The binder, a nanobody, covered a largely helical face of a bacterial anti-sigma factor antagonist, where a hydrophobic patch lies within a polar and charged rim. All structures and binding effects described here were computed, not measured.

Target: MQNKNEVTLKKQGSVVIFNIQGDITSFSEPFLNQAYKEANDQGTEKILLNLEEGAYINSGGIAVLIQILAQTKKNNQQISITGLSEHFKKIFNMVGITKFADIHNDVESAIAVMSK

Starting binder: QVQLVETGGGSVQAGDSLTLSCAASERVSSIVIVGWYRQVPGKEREPVAALLLERGITNYADSVEGRFTISRDNAKNTMYLRMSSLKPEDTAVYYCAAAVDLSRYGRYIYWGQGTQVTVSS

Backbone model:
């Protein structure tokens, strides 16, 4: 059985990349939580959320992301986000996500900043 | 299709309070975030306050935190910004905004027409 919202982890240097496929909703919660638990159990210090280009994010999805951000702050983890449309960058700024996570245009630029 | 109308703006003196209201058109059940922005001439709109309706999460600009409160009356389809301890630097046109749950190619934010708030020293 294949879920529409899949999260796969890829390690690139010191950064663990969450490749998140599909729209992000409240149905994403178990998949994102499991991915975070796996990364956290491995002692990850740097996390990149790589959203599918053009993915839609509803209120439940935003709430799940905020909960993950709270966990990263508690665990002193650096977290960044890429794959956001200009519209969702404004949404994330509005709800305060950008206070806790850096936003980058692509994976390569994010890794370059996070690896310093 | 969502129409937002701000009311409650005006001229006040530093230290005064104002409450802005934003009425939404009927049948806006898909709204997920409500918020307020402001714009000073010659500058871009900046976020002031937001309320994520899921779980009631609020966010405020650092410059207004502790002085402004966002709220929503779900029964009236109306959102509010209570502004206290107003300062001259709060002078701006205030816009209400509503973000909706749309597909990746739909519209995500609806804006009101704006209401002027002027704070004299």
């Amino acid at each position: 059985m294949q879920n529409k919202n899949e999260v796969t982890l890829k390690k690139q240097g010191s950064v663990v990349i969450f490749n998140i496929q599909g729209d992000i909703t409240s149905f994403s919660e178990p998949f994102l939580n499991q991915a975070y638990k796996e990364a956290n159990d491995q002692g990850t210090e740097k996390i990149l959320l790589n959203l599918e280009e053009g993915a839609y994010i509803n209120s439940g999805g935003i709430a799940v992301l905020i909960q993950i951000l709270a966990q990263t702050k508690k665990n002193n983890q650096q977290i960044s986000i890429t794959g956001l449309s200009e519209h969702f960058k404004k949404i994330f700024n509005m709800v305060g996500i950008t206070k806790f996570a850096d936003i980058h245009n692509d994976v390569e630029s994010a890794i370059a900043v996070m690896s310093k | 299709q969502v129409q937002l109308v701000e009311t409650g703006g005006g001229s006040v003196q530093a230290g005064d309070s104002l409450t802005l209201s934003c009425a939404a058109s009927e049948r806006v059940s898909s709204i997920v975030i409500v918020g307020w922005y402001r714009q000073v001439p010659g500058k871009e709109r900046e976020p002031v306050a937001a309320l994520l309706l899921e779980r009631g999460i609020t966010n405020y600009a650092d410059s207004v935190e502790g002085r402004f409160t966002i709220s929503r009356d779900n029964a009236k389809n109306t959102m509010y910004l209570r502004m206290s301890s107003l300062k001259p630097e709060d002078t701006a046109v205030y816009y209400c905004a509503a973000a909706v749950d749309l597909s990746r190619y739909g519209r995500y934010i609806y804006w009101g027409q704006g209401t002027q708030v002027t704070v004299s020293s």

Numbering is sequential along each chain, not an antibody scheme. Initially, the binder's CDR2 lay across target S59, I62, A63 and I66, its CDR1 met I91, M94 and V95, and its CDR3 reached D23 and H87. Each candidate was made from the best design so far, called the template.

## Candidate 1

R55→Y/G106→S replaced an arginine that paired with target E29 and touched A63, and a glycine without lasting contacts. The predicted interface was far more stable, and this became the template. Binder Y55 lay against target S59, G60 and A63. A flat ring over these small residues may be worth more than the salt bridge, although neither mutation was tested alone.

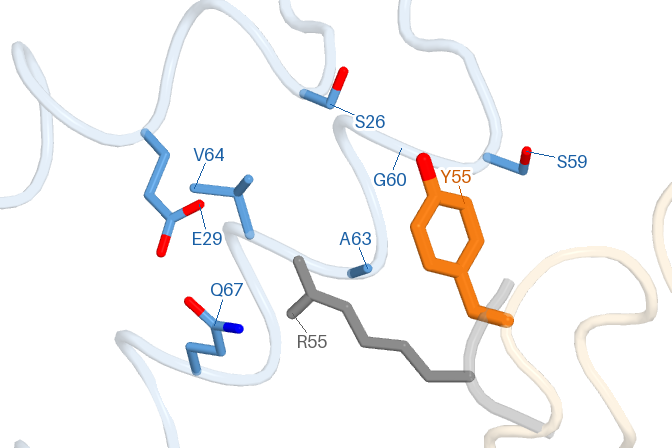
R55→Y near target E29, S59, G60 and A63, with the old side chain gray, the new orange and target residues blue. The close-ups each come from a single predicted structure, whose polar contacts are dashed; only those that persist from model to model count as bonds in the text.

## Candidate 2

A99→S/R104→S changed an alanine grazing target I91 and M94, and an arginine that paired with D23, hydrogen-bonded to the G54 backbone and leaned on Y56. The candidate was predicted to bind far less readily. Binder S99 kept its marginal contacts, but S104 held none, suggesting that arginine's reach and charge were missed.

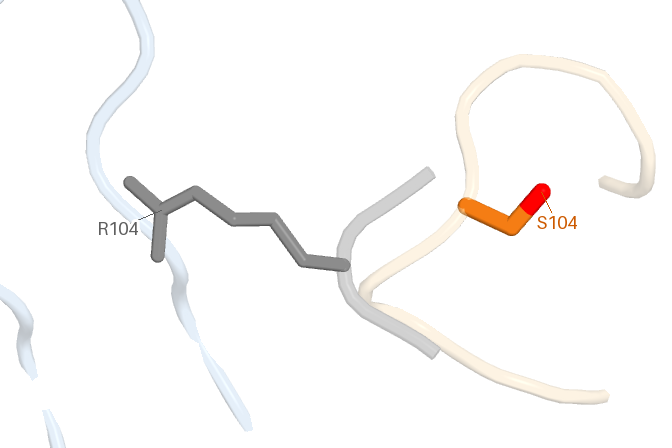
R104→S, with the old binder overlaid on the new pose and no target residue near enough to draw.

## Candidate 3

R104→M/Y108→N replaced the same arginine and a tyrosine brushing target H87. By prediction, this greatly impaired binding. Binder N108 still brushed that histidine, while M104 found no partner. Methionine is long but uncharged, so length alone probably could not satisfy target D23.

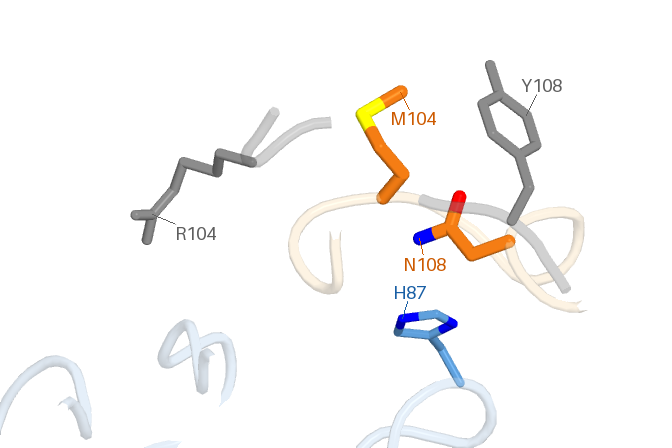
R104→M/Y108→N with target H87, the old binder overlaid on the new pose.

## Candidate 4

I33→Y/S103→A altered an isoleucine seated against target I91, M94 and V95, and a serine skimming Y56. The computed affinity trailed the template's by far. No reliable binding arrangement emerged, perhaps because tyrosine was too bulky for the isoleucine's space.

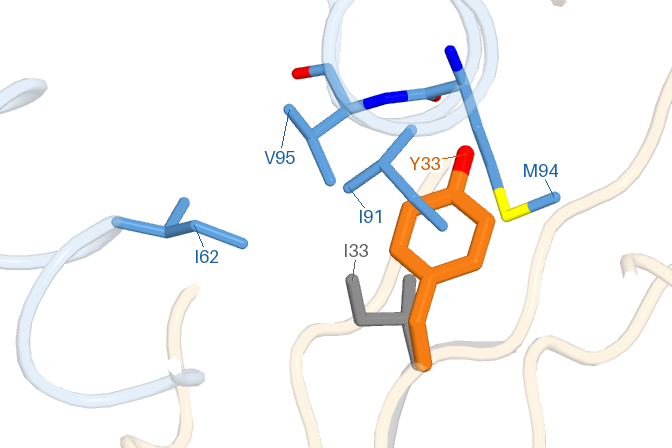
I33→Y overlaid on the earlier pose, beside target I62, I91, M94 and V95.

## Candidate 5

I33→L/I57→Y/N59→L changed that isoleucine again, another resting on target A63, and an asparagine loosely adjoining V95, G96, K99 and F100. The modelled interface was far less stable. The binder's placement was too uncertain for contacts to explain the loss.

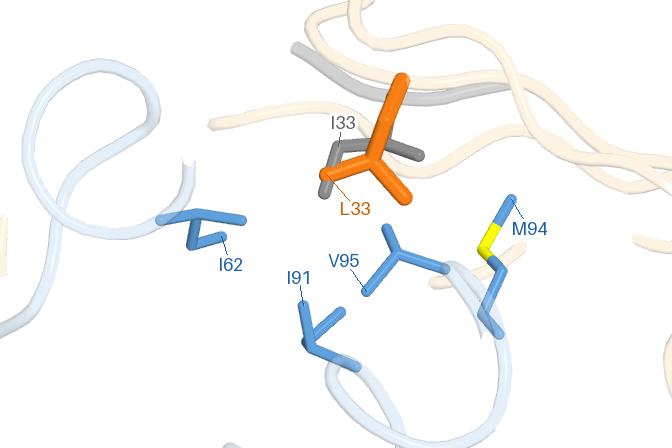
I33→L near target I62, I91, M94 and V95.

## Candidate 6

I33→R/N59→Y revisited the isoleucine on target I91, M94 and V95 and the asparagine near F100. The nanobody was expected to bind far less readily. It could not be placed with confidence; burying a charge in the hydrophobic patch was one plausible cause.

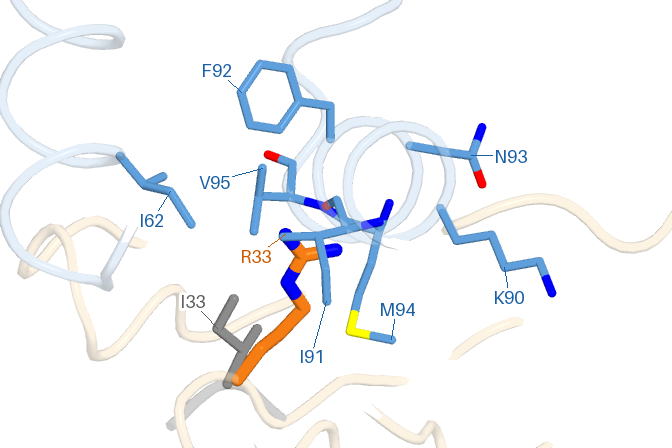
I33→R overlaid on the earlier pose, near target I91, M94 and V95.

## Candidate 7

R104→A/R107→K exchanged the arginine paired with target D23 and another lying against Y56, H87 and F88. Predicted binding was greatly impaired. Binder A104 only grazed target Y56, and K107 made no lasting contact. Losing the salt bridge probably hurt again, though the lysine may have contributed.

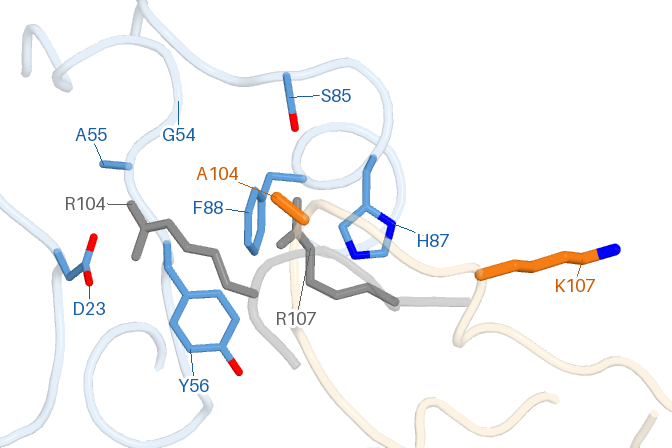
R104→A/R107→K near target D23, G54, Y56, H87 and F88.

## Candidate 8

A50→P/Y105→R/Y108→E replaced an alanine on target V95, an unengaged tyrosine and the tyrosine brushing H87. The predicted affinity exceeded the template's, and all three mutations were carried forward. Binder P50 stayed on target V95, while binder R105 and E108 had no steady partners. Elsewhere, binder I57 reached target I66, and binder E65 paired with target K99. Proline may have steadied CDR2, but its effect was not isolated.

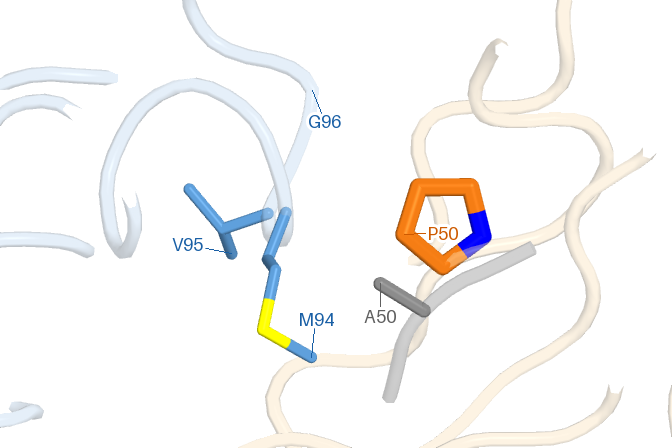
A50→P beside target M94, V95 and G96.

## Candidate 9

A98→M/L102→F/S106→H changed an alanine skimming target M94, a leucine against N58, F88 and I91, and an unengaged serine. The modelled interface was about as stable as before, so the template stayed. Binder M98 remained marginal, and neither F102 nor H106 held the target. The contacts did not explain why losing the leucine's packing cost so little.

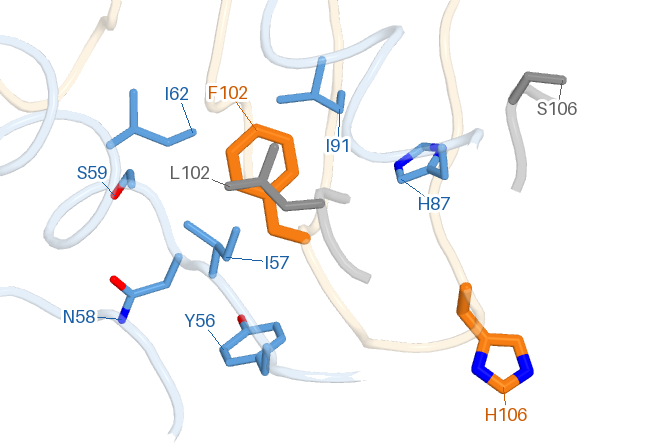
L102→F/S106→H near target Y56, N58, H87 and I91.

## Candidate 10

P50→A/L102→R removed the proline on target V95 and the leucine on N58, F88 and I91. This binder was predicted to engage far less readily. Its A50 still touched target V95, but its R102 found no partner, and its L52 and E54 let go of target S59. Since candidate 9 tolerated losing the leucine's contacts, the added charge or missing proline seemed likelier causes.

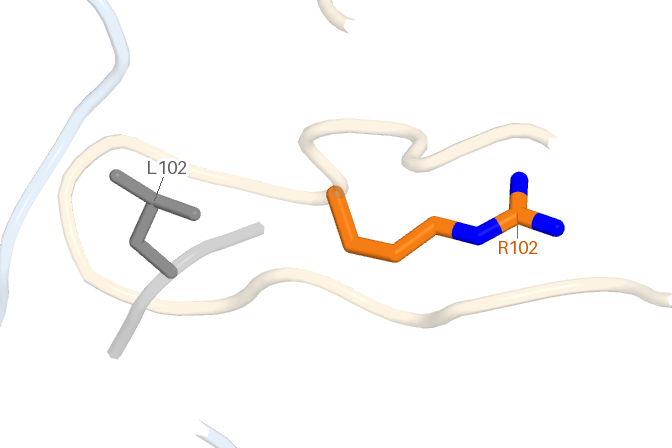
L102→R, with the old binder overlaid on the new pose and no target residue within drawing range.

## Candidate 11

A97→K/S103→T/R104→T altered residues grazing target M94 and Y56, plus the arginine, which had no steady contact in this template. The mutations severely impaired computed binding. No dependable pose emerged, leaving the cause open, though lysine may have suited the hydrophobic surroundings poorly.

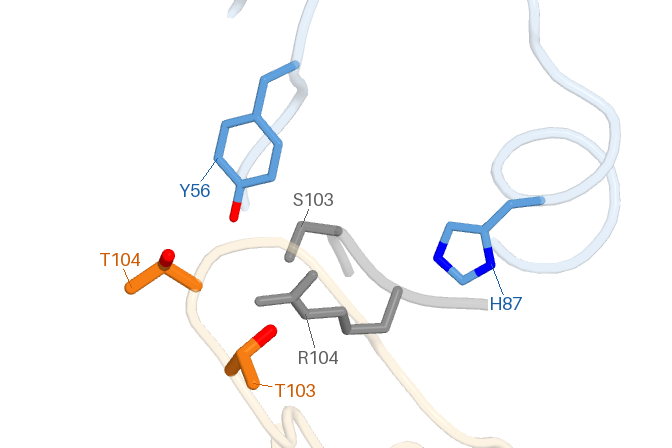
S103→T/R104→T overlaid on the earlier pose, near target Y56 and H87.

## Candidate 12

I57→Y/S103→D replaced the isoleucine spanning target A63 and I66 and the serine skimming Y56. Expected affinity fell far below the template's. Binder Y57 retained only target I66, binder D103 remained marginal, and binder L52 lost target S59 and V95. The larger ring may have unseated CDR2.

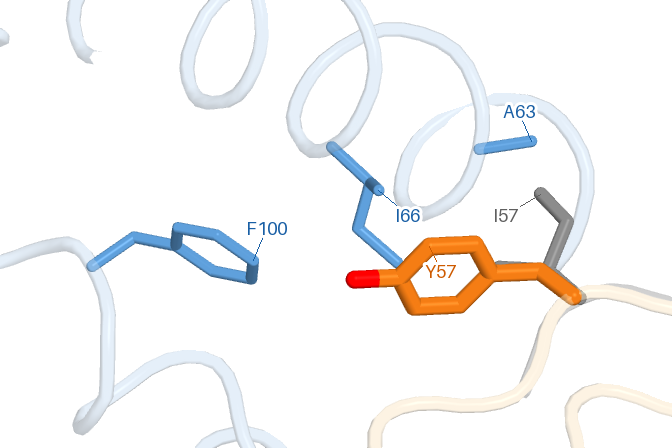
I57→Y beside target A63, I66 and F100.

## Candidate 13

I33→L/S103→Q/I109→V changed the isoleucine on target M94 and V95, the serine near Y56, and another isoleucine on M94. The predicted interface was less stable. Binder L33 and V109 kept those partners, and Q103 even gained packing with target Y56 and a hydrogen bond to the target's I57 backbone. However, binder L52 and A99 lost target V95 and M94 respectively, hinting at a poorer hydrophobic fit.

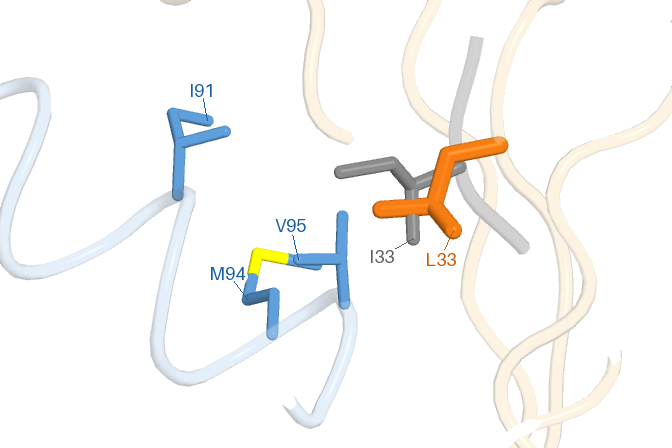
I33→L beside target I91, M94 and V95.

## Candidate 14

Y55→I/I57→S/R105→F replaced the tyrosine over target S59, G60 and A63, the isoleucine on A63 and I66, and an unengaged arginine. As modelled, the nanobody bound far less readily. Its I55 kept only target A63 and its S57 disengaged, although its F105 reached target G54. Reduced coverage of the helix probably outweighed that gain.

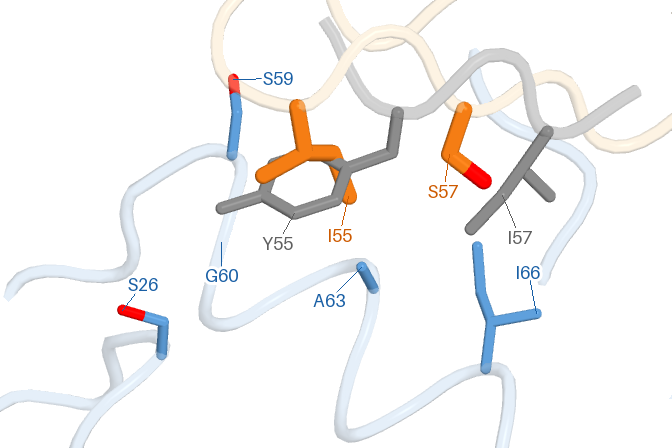
Y55→I/I57→S near target S59, G60, A63 and I66.

## Candidate 15

N59→T/R107→S changed an asparagine that touched target F100 and hydrogen-bonded to the V95 backbone, and an arginine by then without steady contacts. The pair improved predicted binding and entered the template. Binder T59 kept both interactions and added target I66, plausibly through its methyl group. Binder S107 merely brushed target H87 and I91, but the CDR3 backbone gained hydrogen bonds to target Y56 and H87, so the smaller residue may have let the loop settle.

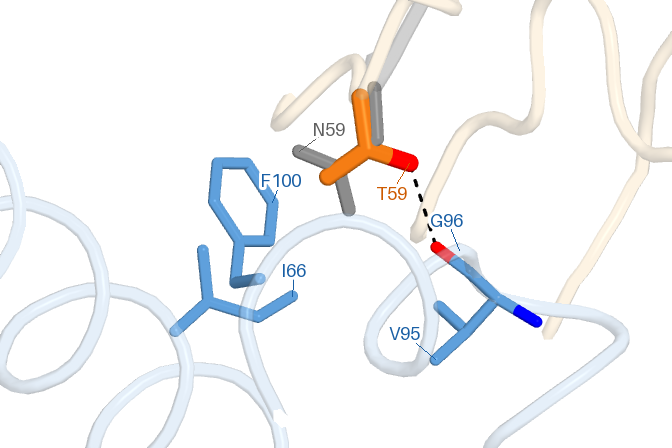
N59→T beside target I66, V95, G96 and F100.

## Candidate 16

P50→A/L52→I replaced the proline on target V95 and a leucine spanning S59, I62, A63 and V95. Computed affinity lagged far behind the template's. Binder A50 kept its partner, but I52 reached only target I62. Branching nearer the backbone may have spoiled the fit, though the proline's removal could also have mattered.

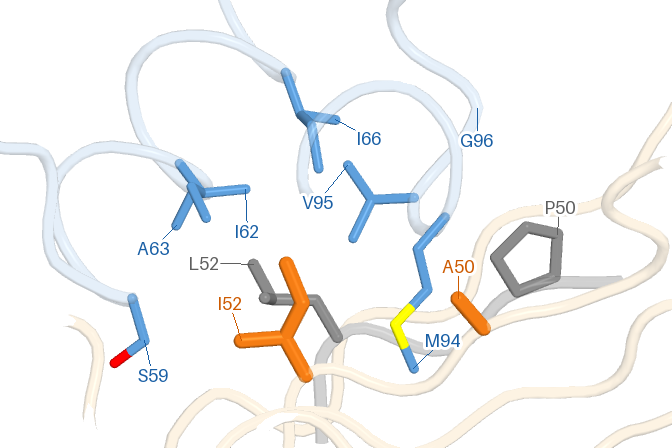
P50→A/L52→I near target S59, I62, A63 and V95.

## What the predictions favored

Candidate 15 was best overall, with far better predicted binding than the start. It carried A50→P/R55→Y/N59→T/Y105→R/G106→S/R107→S/Y108→E.

Final binder: QVQLVETGGGSVQAGDSLTLSCAASERVSSIVIVGWYRQVPGKEREPVAPLLLEYGITTYADSVEGRFTISRDNAKNTMYLRMSSLKPEDTAVYYCAAAVDLSRRSSEIYWGQGTQVTVSS

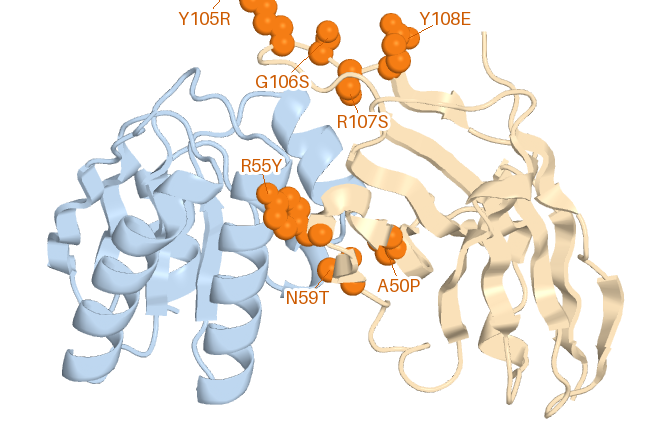
The final complex, with the target pale blue, the binder pale orange and side chains differing from the start as orange spheres.

The predictions favored closely fitted nonpolar side chains over target M94 and V95, supplied by binder I33, P50, A99 and I109, with Y37 adding packing and a hydrogen bond. Along target S59 to I66, they favored the binder's aliphatic L52 and I57, aromatic Y55 and small, hydrogen-bonding T59. At the rim, they favored a long, positive side chain at binder position 104, whose arginine again paired with target D23 in the final complex, and a CDR3 backbone close to target Y56 and H87.

The changes to avoid in the binder were replacing I33, even with leucine, putting tyrosine or serine at 57 or arginine at 102, and giving up P50, L52, Y55 or R104. Each was tried only alongside other mutations, so these preferences remained inferences.